The target is a bacterial demethylmenaquinone methyltransferase.

Target sequence: MPETTSLFNKIAKHYDSLNTFFSFGMDKIWRKQLAEQIRGSHLILDIATGTGEVAIETIKKLEDSKVIGIDPSAQMLELANQKSKSPQYSNKIMLVQGFAEYLPFGNGAFDAITIAFGIRNTVNPLQALTEMKRVLKPGGKVAILEFTTPKNKIFAPIYLFYFKKFLPFVGSIFGNKKEYKYLSDSTSEFPQREKFIEIMKEAGLNHQKSIEIMIGTVIIYTGTK

Starting binder sequence: MSEELDEKFTDLLDRYTEAWLNDDEERANEIYKKIRELARELKESGQTIRTSGEIIVYYQGSR

Structure prediction before any mutation:
């Protein structure tokens, strides 16, 4: 929606630093784990590519891969384009403006699809997943990385206080309260675990799996066409 | 919203991607010119495709 796009435009310049700070530097490791789920793929679509972190990690991890990154934010794509001009990524990354709900690609175009920290921001997650299935080749794989709420009865209240109260409070001190509040709200309001897997099933994806990371604060979902 | 223009963009992008995957620089550049022509058509006519009223594609040959 326009408000979420405007928010991302406002923080585009500092996006990498904010993600790294609040993941305690673990976000790069999670992106490597995400790319591992699609090992063996040649043409990959990275949805909500942002400044291109997953696309770059995919190229590094999968030797003969090429990645198309798609994102609605022109400002994010400009930053991604600047990163992708480095000689080590030469001719391996293409960037396209667009939305997950309306992918501008034909049926069966991709071996694999990744989306990291983006599916919770889609207007229609079912439509986005349906489009992902459509553009995947038969047997192609989707890998989805997202924040989730831990279920441990002792850790969960501590995590929820940190996530819903402490981070927005810190953000209000540094003038970033809206950004942290949005992160907290969108994570809490988005279907998690079994509920999200049901949406994947509804979209027609098969062999759904989930891998919980960091005591259930981060999750990778996988499925196939 | 123009379904015809959406289909045209998707077709051009699919063909561009195929040329890119085959390292066919001449074919890729030819198709990219058509993508740029479509982008100008959208801007001049005020029509839109589902992604936006703009077409943004970055590729290796763009400098």
């Amino acid at each position: 929606m326009p408000e979420t796009t405007s928010l991302f435009n406002k923080i585009a310049k500092h996006y990498d630093s904010l993600n790294t700070f609040f993941s305690f530097g673990m976000d790069k490791i999670w992106r490597k784990q995400l790319a591992e789920q699609i090992r063996g793929s040649h043409l990959i679509l990275d949805i909500a590519t942002g400044t291109g972190e997953v696309a770059i990690e995919t190229i590094k991890k999968l030797e003969d891969s090429k990645v198309i990154g798609i994102d609605p934010s022109a400002q994010m794509l400009e930053l991604a384009n600047q990163k992708s001009k480095s000689p080590q990524y030469s001719n391996k990354i293409m960037l396209v403006q667009g939305f997950a709900e309306y992918l501008p690609f034909g049926n069966g175009a991709f071996d694999a699809i990744t989306i990291a920290f983006g599916i919770r921001n889609t207007v229609n997650p079912l439509q986005a997943l349906t489009e992902m299935k459509r553009v995947l080749k038969p047997g192609g794989k989707v890998a989805i990385l997202e924040f989730t709420t831990p279920k441990n009865k002792i850790f969960a209240p501590i995590y929820l206080f940190y996530f819903k109260k402490f981070l927005p409070f810190v953000g209000s001190i540094f003038g970033n309260k809206k950004e942290y509040k949005y992160l907290s709200d969108s994570t809490s309001e988005f279907p998690q675990r079994e509920k999200f897997i049901e949406i994947m099933k509804e979209a027609g994806l098969n062999h759904q799996k989930s891998i919980e990371i960091m005591i259930g604060t981060v999750i990778i979902y996988t499925g196939t066409k | 919203m123009s379904e015809e223009l959406d289909e045209k963009f998707t077709d051009l992008l699919d063909r561009y991607t195929e040329a890119w995957l085959n390292d066919d620089e001449e074919r890729a550049n030819e198709i990219y010119k058509k993508i740029r022509e479509l982008a100008r058509e959208l801007k001049e006519s005020g029509q839109t495709i589902r992604t936006s009223g703009e077409i943004i594609v970055y590729y290796q040959g763009s400098r």

All structures and effects described here come from computational prediction, and none has been confirmed by experiment.

The first candidate makes the changes Leu13→Tyr/Thr51→Leu in the starting binder, which serves as the template until a candidate improves on it. Predicted affinity falls sharply. Leu13, in the binder's first helix, lies against the target's Val96, Pro104 and Phe105. Tyrosine loses Phe105, perhaps because its larger, polar-tipped ring fits this hydrophobic patch poorly. In the binder's loop, residue 51 moves from target Gly98 to Tyr102, and neighbouring Ser52 loses its hydrogen bond to target Gln97. Either change could be responsible.

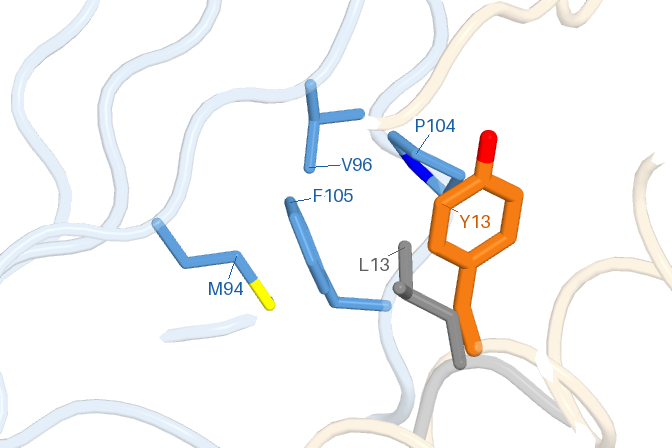
Leu13→Tyr, with the old side chain in gray, the new one in orange, and target Met94, Val96, Pro104 and Phe105 in blue. In every panel, a dashed line is a polar contact in that particular model; the text goes by what most predictions agree on, which may be fewer bonds.

Trp20→Lys/Val57→Phe is predicted to weaken binding greatly. Trp20, in the first helix, nestles among the target's Lys66, Ile68 and Asn91 through Met94 and hydrogen-bonds to Asn91, while Val57, in the binder's strand, touches target Met94. The candidate cannot be placed reliably on the target, so its contacts are unknown. A flexible, charged lysine is plausibly a poor substitute for a broad indole ring, though the bulkier residue 57 may also matter.

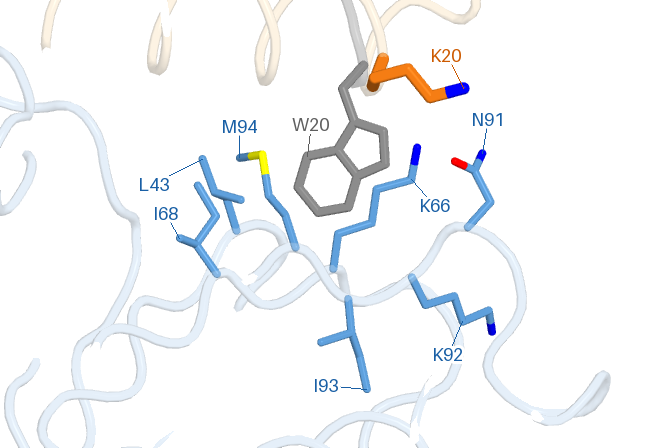
Trp20→Lys, overlaid on the template's pose, with target Lys66, Ile68, Asn91 and Met94.

With Leu21→Thr/Arg50→Met, predicted affinity drops steeply. Leu21, in the first helix, rests on target Leu43 and Lys66, which the shorter threonine only grazes. In the loop, Arg50 lies against target Tyr102, whereas methionine finds no lasting partner. The binder shifts, and its Trp20 loses a hydrogen bond to the backbone of target Asn91. Loosening two separate supports probably unsettles the whole pose.

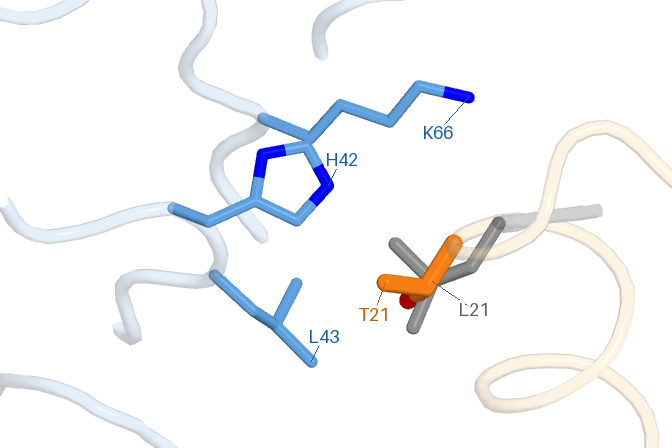
Leu21→Thr beside target His42, Leu43 and Lys66.

Thr51→Ser alone leaves predicted affinity about the same. Where threonine touches target Gly98, serine meets Pro104 and forms a backbone-to-backbone hydrogen bond with Phe99. The binder's Ser52 meanwhile trades its hydrogen bond to target Gln97 for simple contact. Removing a methyl group seems to let the loop settle differently, with gains and losses in balance. The template is unchanged.

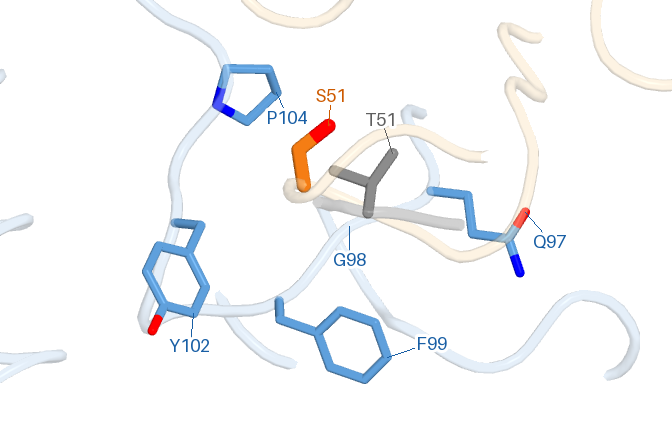
Thr51→Ser with target Gln97, Gly98, Phe99, Tyr102 and Pro104.

The pair Phe9→Trp/Glu54→Tyr is expected to hurt binding. Phe9, in the first helix, sits against target Pro104, but the larger tryptophan only brushes it. Loop residue 54 hardly reaches target Gln97 in either form. Along the binder's strand, Ile56 loses its backbone pairing with target Gln97 while Val57 gains one with target Leu95. The poorer ring contact or the altered pairing could explain the decline.

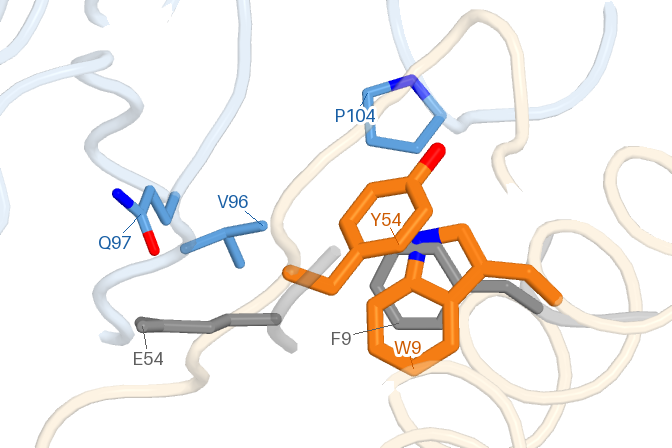
Phe9→Trp/Glu54→Tyr with target Val96, Gln97 and Pro104.

Asp11→Ser/Thr51→Ser makes no appreciable difference to predicted binding. Position 11, in the first helix, has no stable contact with the target as aspartate or serine. Ser51 again pairs with the backbone of target Phe99 and touches Pro104. Since the result matches that of Thr51→Ser alone, the charge at position 11 appears to matter little. Neither change is kept.

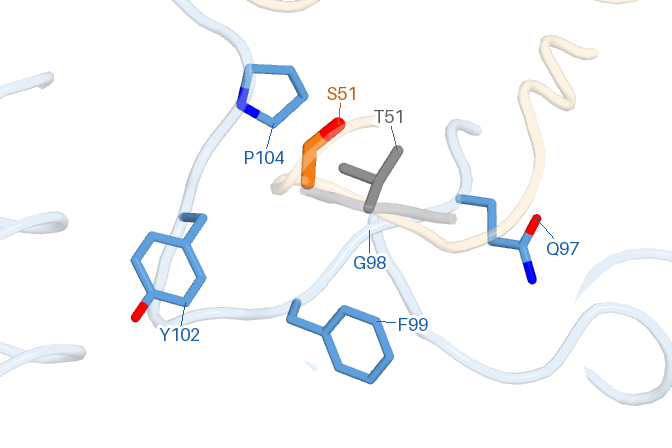
Thr51→Ser near target Gly98, Phe99 and Pro104.

For Phe9→Tyr/Gln60→Met, predicted affinity holds roughly level. Tyrosine preserves the ring contact with target Pro104. In the loop after the binder's strand, Gln60 only skims target Ser90 and Asn91, and methionine settles more closely against Ser90. A small polar partner may offer a hydrophobic side chain little reward, and the template stays as it is.

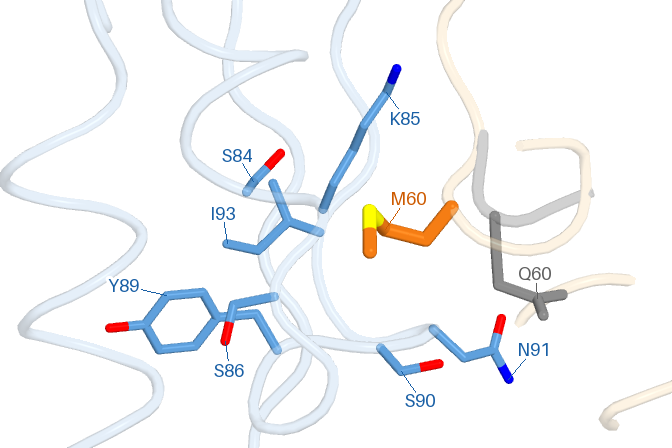
Gln60→Met with target Lys85, Tyr89, Ser90 and Asn91.

Thr10→Leu/Glu54→Asn is predicted to weaken binding substantially. Thr10, in the first helix, touches target Pro104 and Phe105, and leucine retains only Pro104. Residue 54 exchanges a glancing contact with target Gln97 for equally faint ones around Asn81 and Leu95. The binder also loses the hydrogen bonds from Asp14 to target Gly106 and from Ser52 to target Gln97, along with Arg50's contact with target Tyr102. Such scattered losses suggest a disturbed fit that cannot be assigned to one change.

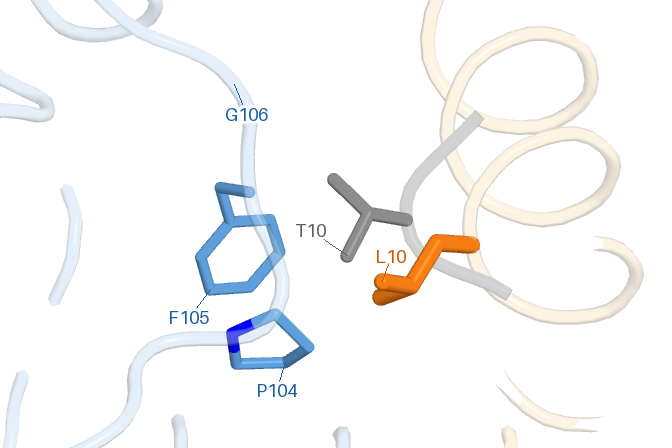
Thr10→Leu beside target Pro104, Phe105 and Gly106.

A candidate carrying Leu21→Arg/Tyr58→Asn shows a large fall in predicted affinity. It has no dependable modelled position, so only the old contacts offer clues. The strand residue Tyr58 lies against target Leu77, Asn81 and Leu95, hydrogen-bonds to Glu78 and pairs with the backbone of Leu95. Asparagine is probably too short to span that surface. Arginine, for its part, would put a positive charge near target Lys66, where leucine provides nonpolar contact.

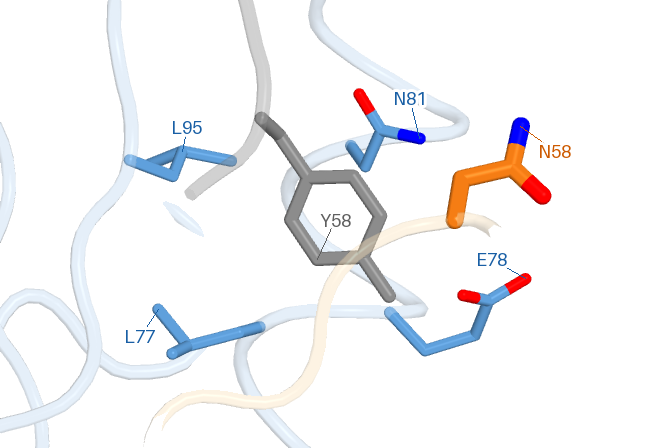
Tyr58→Asn, overlaid on the template's pose, with target Leu77, Glu78, Asn81 and Leu95.

With Thr51→Ser/Ile56→Arg, predicted affinity rises. Ser51 makes its familiar contacts with target Phe99 and Pro104. In the strand, Arg56 touches target Ala74 and Gln97 and pairs with the Gln97 backbone, just as isoleucine does, while the adjacent Val57 gains contact with target Val96. Because Thr51→Ser alone is neutral, the gain points to arginine, at least in the company of Ser51. Its long, polar-ended side chain may suit the surroundings of Gln97, but its unchanged partners leave the reason uncertain. This candidate becomes the template.

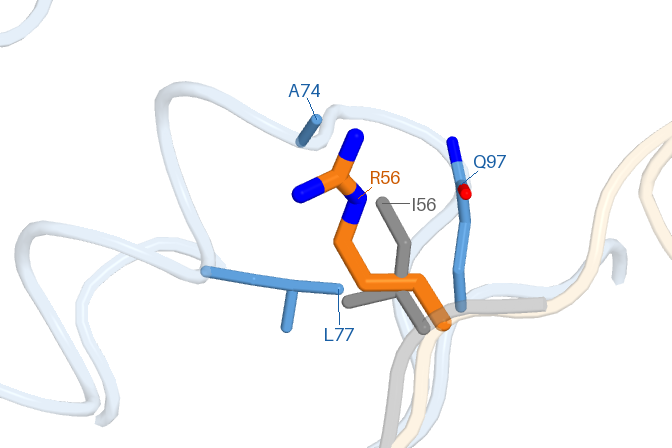
Ile56→Arg with target Ala74, Leu77 and Gln97.

Gln60→Pro is predicted to strengthen binding. In the current template, Gln60 hydrogen-bonds to target Asn81. Proline gives up that bond and rests against target Asn91 and Met94, and the backbones of the flanking binder residues, Tyr59 and Gly61, gain hydrogen bonds to target Lys85. Proline restricts backbone rotation and may hold this loop in a shape that fits the target. That apparently outweighs losses elsewhere, including the hydrogen bond from binder Asp23 to target Asn91. Pro60 joins Ser51 and Arg56 in the template.

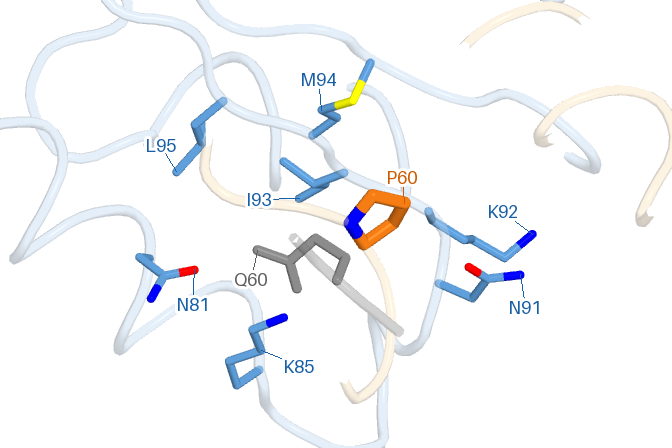
Gln60→Pro among target Asn81, Lys85, Asn91 and Met94.

Trp20→Phe/Glu54→Pro lowers predicted affinity. Phenylalanine keeps most of tryptophan's neighbours, but it is smaller and lacks a ring NH, and both the contact and the hydrogen bonds with target Asn91 disappear. The binder's Leu21 also slips off target Lys66, and its Val57 off target Met94. Residue 54 remains marginal to the interface, so position 20 is the likelier cause, though this pair cannot establish it.

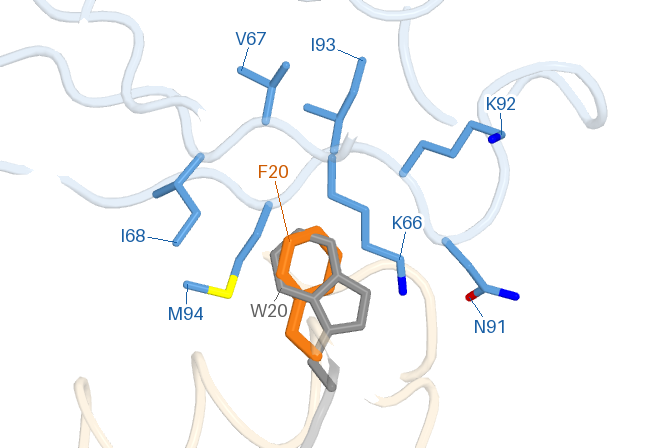
Trp20→Phe with target Lys66, Ile68, Asn91 and Met94.

Thr10→Ile/Leu21→Ala is expected to hurt binding severely. Isoleucine, branched like threonine, keeps target Pro104 and Phe105. Alanine still touches target Leu43 and gains a backbone hydrogen bond to His42, but no longer reaches Lys66. Further along the binder's helix, Phe9 and Leu13 both lose target Pro104, and Leu13 also loses Val96. Either change might tilt the helix away from this hydrophobic patch.

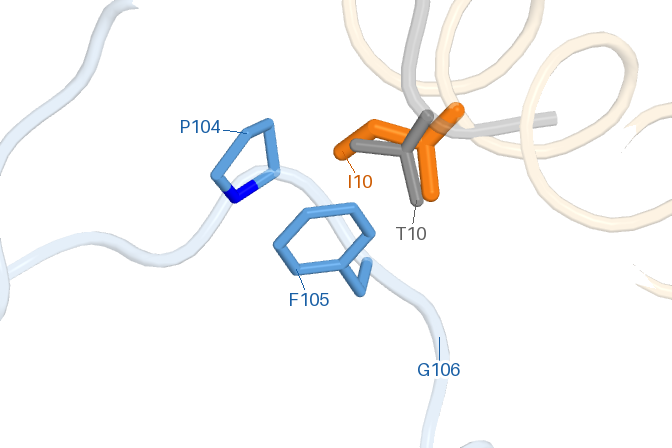
Thr10→Ile beside target Pro104, Phe105 and Gly106.

When the changes are Thr10→Ile/Trp20→Phe, predicted affinity falls. Ile10 again keeps threonine's partners, although binder Asp14 loses contact with target Phe105, and Phe20 again fails to engage target Asn91. The decline is milder than with Thr10→Ile/Leu21→Ala, which suggests that shortening Leu21 contributes to that candidate's larger loss.

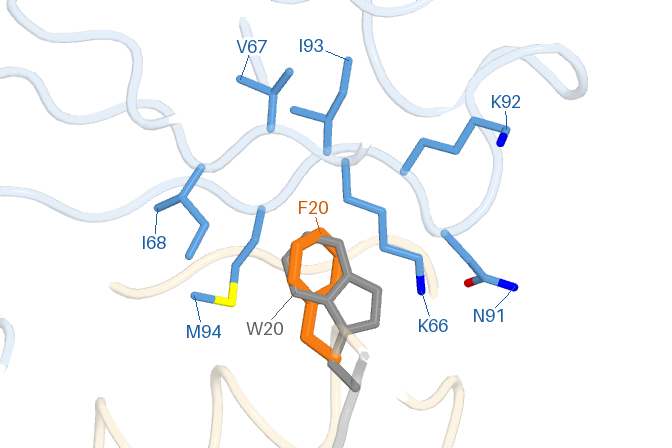
Trp20→Phe near target Asn91, Lys92, Ile93 and Met94.

Trp20→Phe on its own is predicted to weaken binding. The smaller ring still meets target Lys66, Ile68, Lys92, Ile93 and Met94, but the interactions with Asn91 vanish, and binder Leu21 and Val57 again lose target Lys66 and Met94, respectively. This candidate isolates the change and shows that an aromatic ring is not sufficient here. The site seems to reward the indole's breadth, its hydrogen-bond donor, or both.

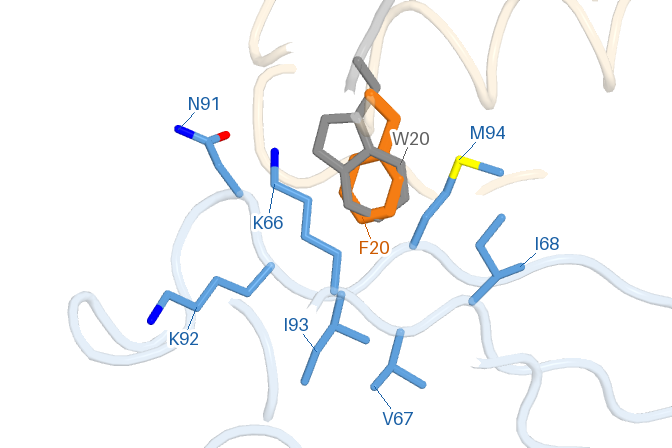
Trp20→Phe with target Lys66 through Ile68 and Asn91 through Met94.

Asp6→Glu/Trp20→Phe is expected to hurt binding as well. Position 6, early in the first helix, makes no persistent target contact with either acidic side chain. Phe20 shows the same loss of target Asn91, so the missing tryptophan probably accounts for the result, with no evident compensation from glutamate.

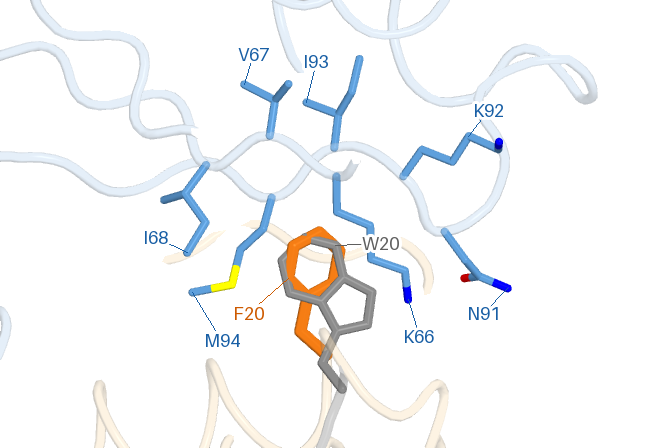
Trp20→Phe beside target Lys66, Ile68 and Asn91.

With Phe9→Tyr, predicted affinity is essentially unchanged. Both rings lie against target Pro104, and the added hydroxyl finds no new partner. Aromatic faces often sit well on proline, and these similarly sized rings appear interchangeable here. The template keeps phenylalanine.

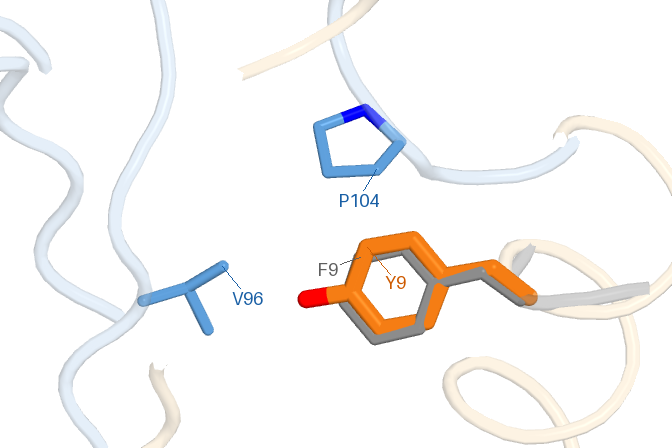
Phe9→Tyr with target Val96 and Pro104.

Glu44→Ala is expected neither to help nor to hurt. This position lies in the binder's second helix, where neither side chain has a regular partner on the target, so removing the charge presumably leaves the interface undisturbed. The change is not carried forward.

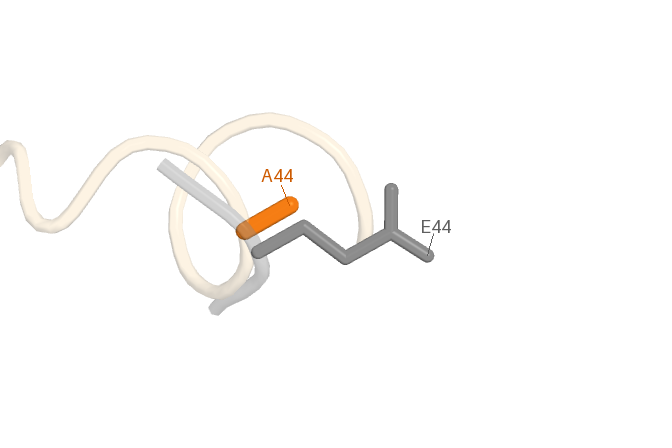
Glu44→Ala, with no target residue near enough to be drawn.

The best design overall carries Thr51→Ser/Ile56→Arg/Gln60→Pro. Its predicted binding is far stronger than that of the starting binder, and its interface is modelled with confidence.

Final binder sequence: MSEELDEKFTDLLDRYTEAWLNDDEERANEIYKKIRELARELKESGQTIRSSGEIRVYYPGSR

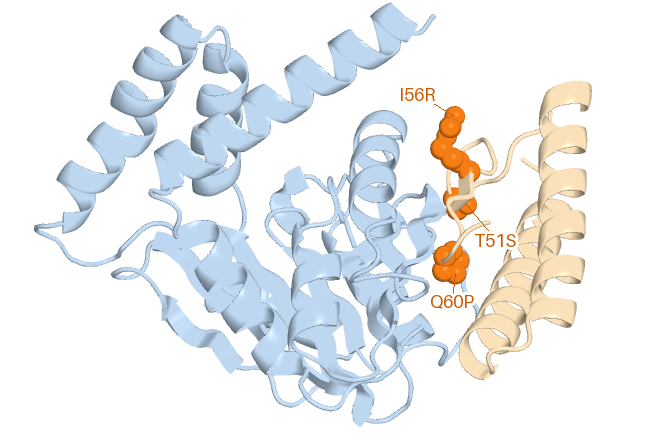
The final complex, with the target in pale blue, the binder in pale orange, and the side chains changed by Thr51→Ser/Ile56→Arg/Gln60→Pro as orange spheres.

Against this target, the predictions favor a binder that holds on with both a helix and a strand. On the helix, they favor tryptophan at position 20, spanning target Lys66, Ile68 and Asn91 through Met94 and hydrogen-bonding to Asn91. Beside it, binder Leu21 supplies nonpolar contact and Asp23 forms a salt bridge with target Lys66. The target's Pro104 and Phe105 patch is served by phenylalanine or tyrosine at binder position 9, a compact threonine at 10 and leucine at 13, with Asp14 bonding to the backbone of target Gly106.

On the strand, the predictions favor backbone pairing with target Leu95 and Gln97, arginine at binder position 56, and a tyrosine at 58 that covers target Leu77 and hydrogen-bonds to Glu78. In the binder's loops, Arg50 rests on target Tyr102, serine is accepted at 51, and proline is preferred at 60, where the neighbouring backbone can reach target Lys85.

The clearest change to avoid is replacing Trp20, even with phenylalanine. Shorter side chains at binder positions 21 and 58, and bulkier ones such as Trp9, Leu10 and Tyr13, are also suspect, although each appears only alongside another change. Changes away from the interface, as at positions 11 and 44, offer no predicted gain.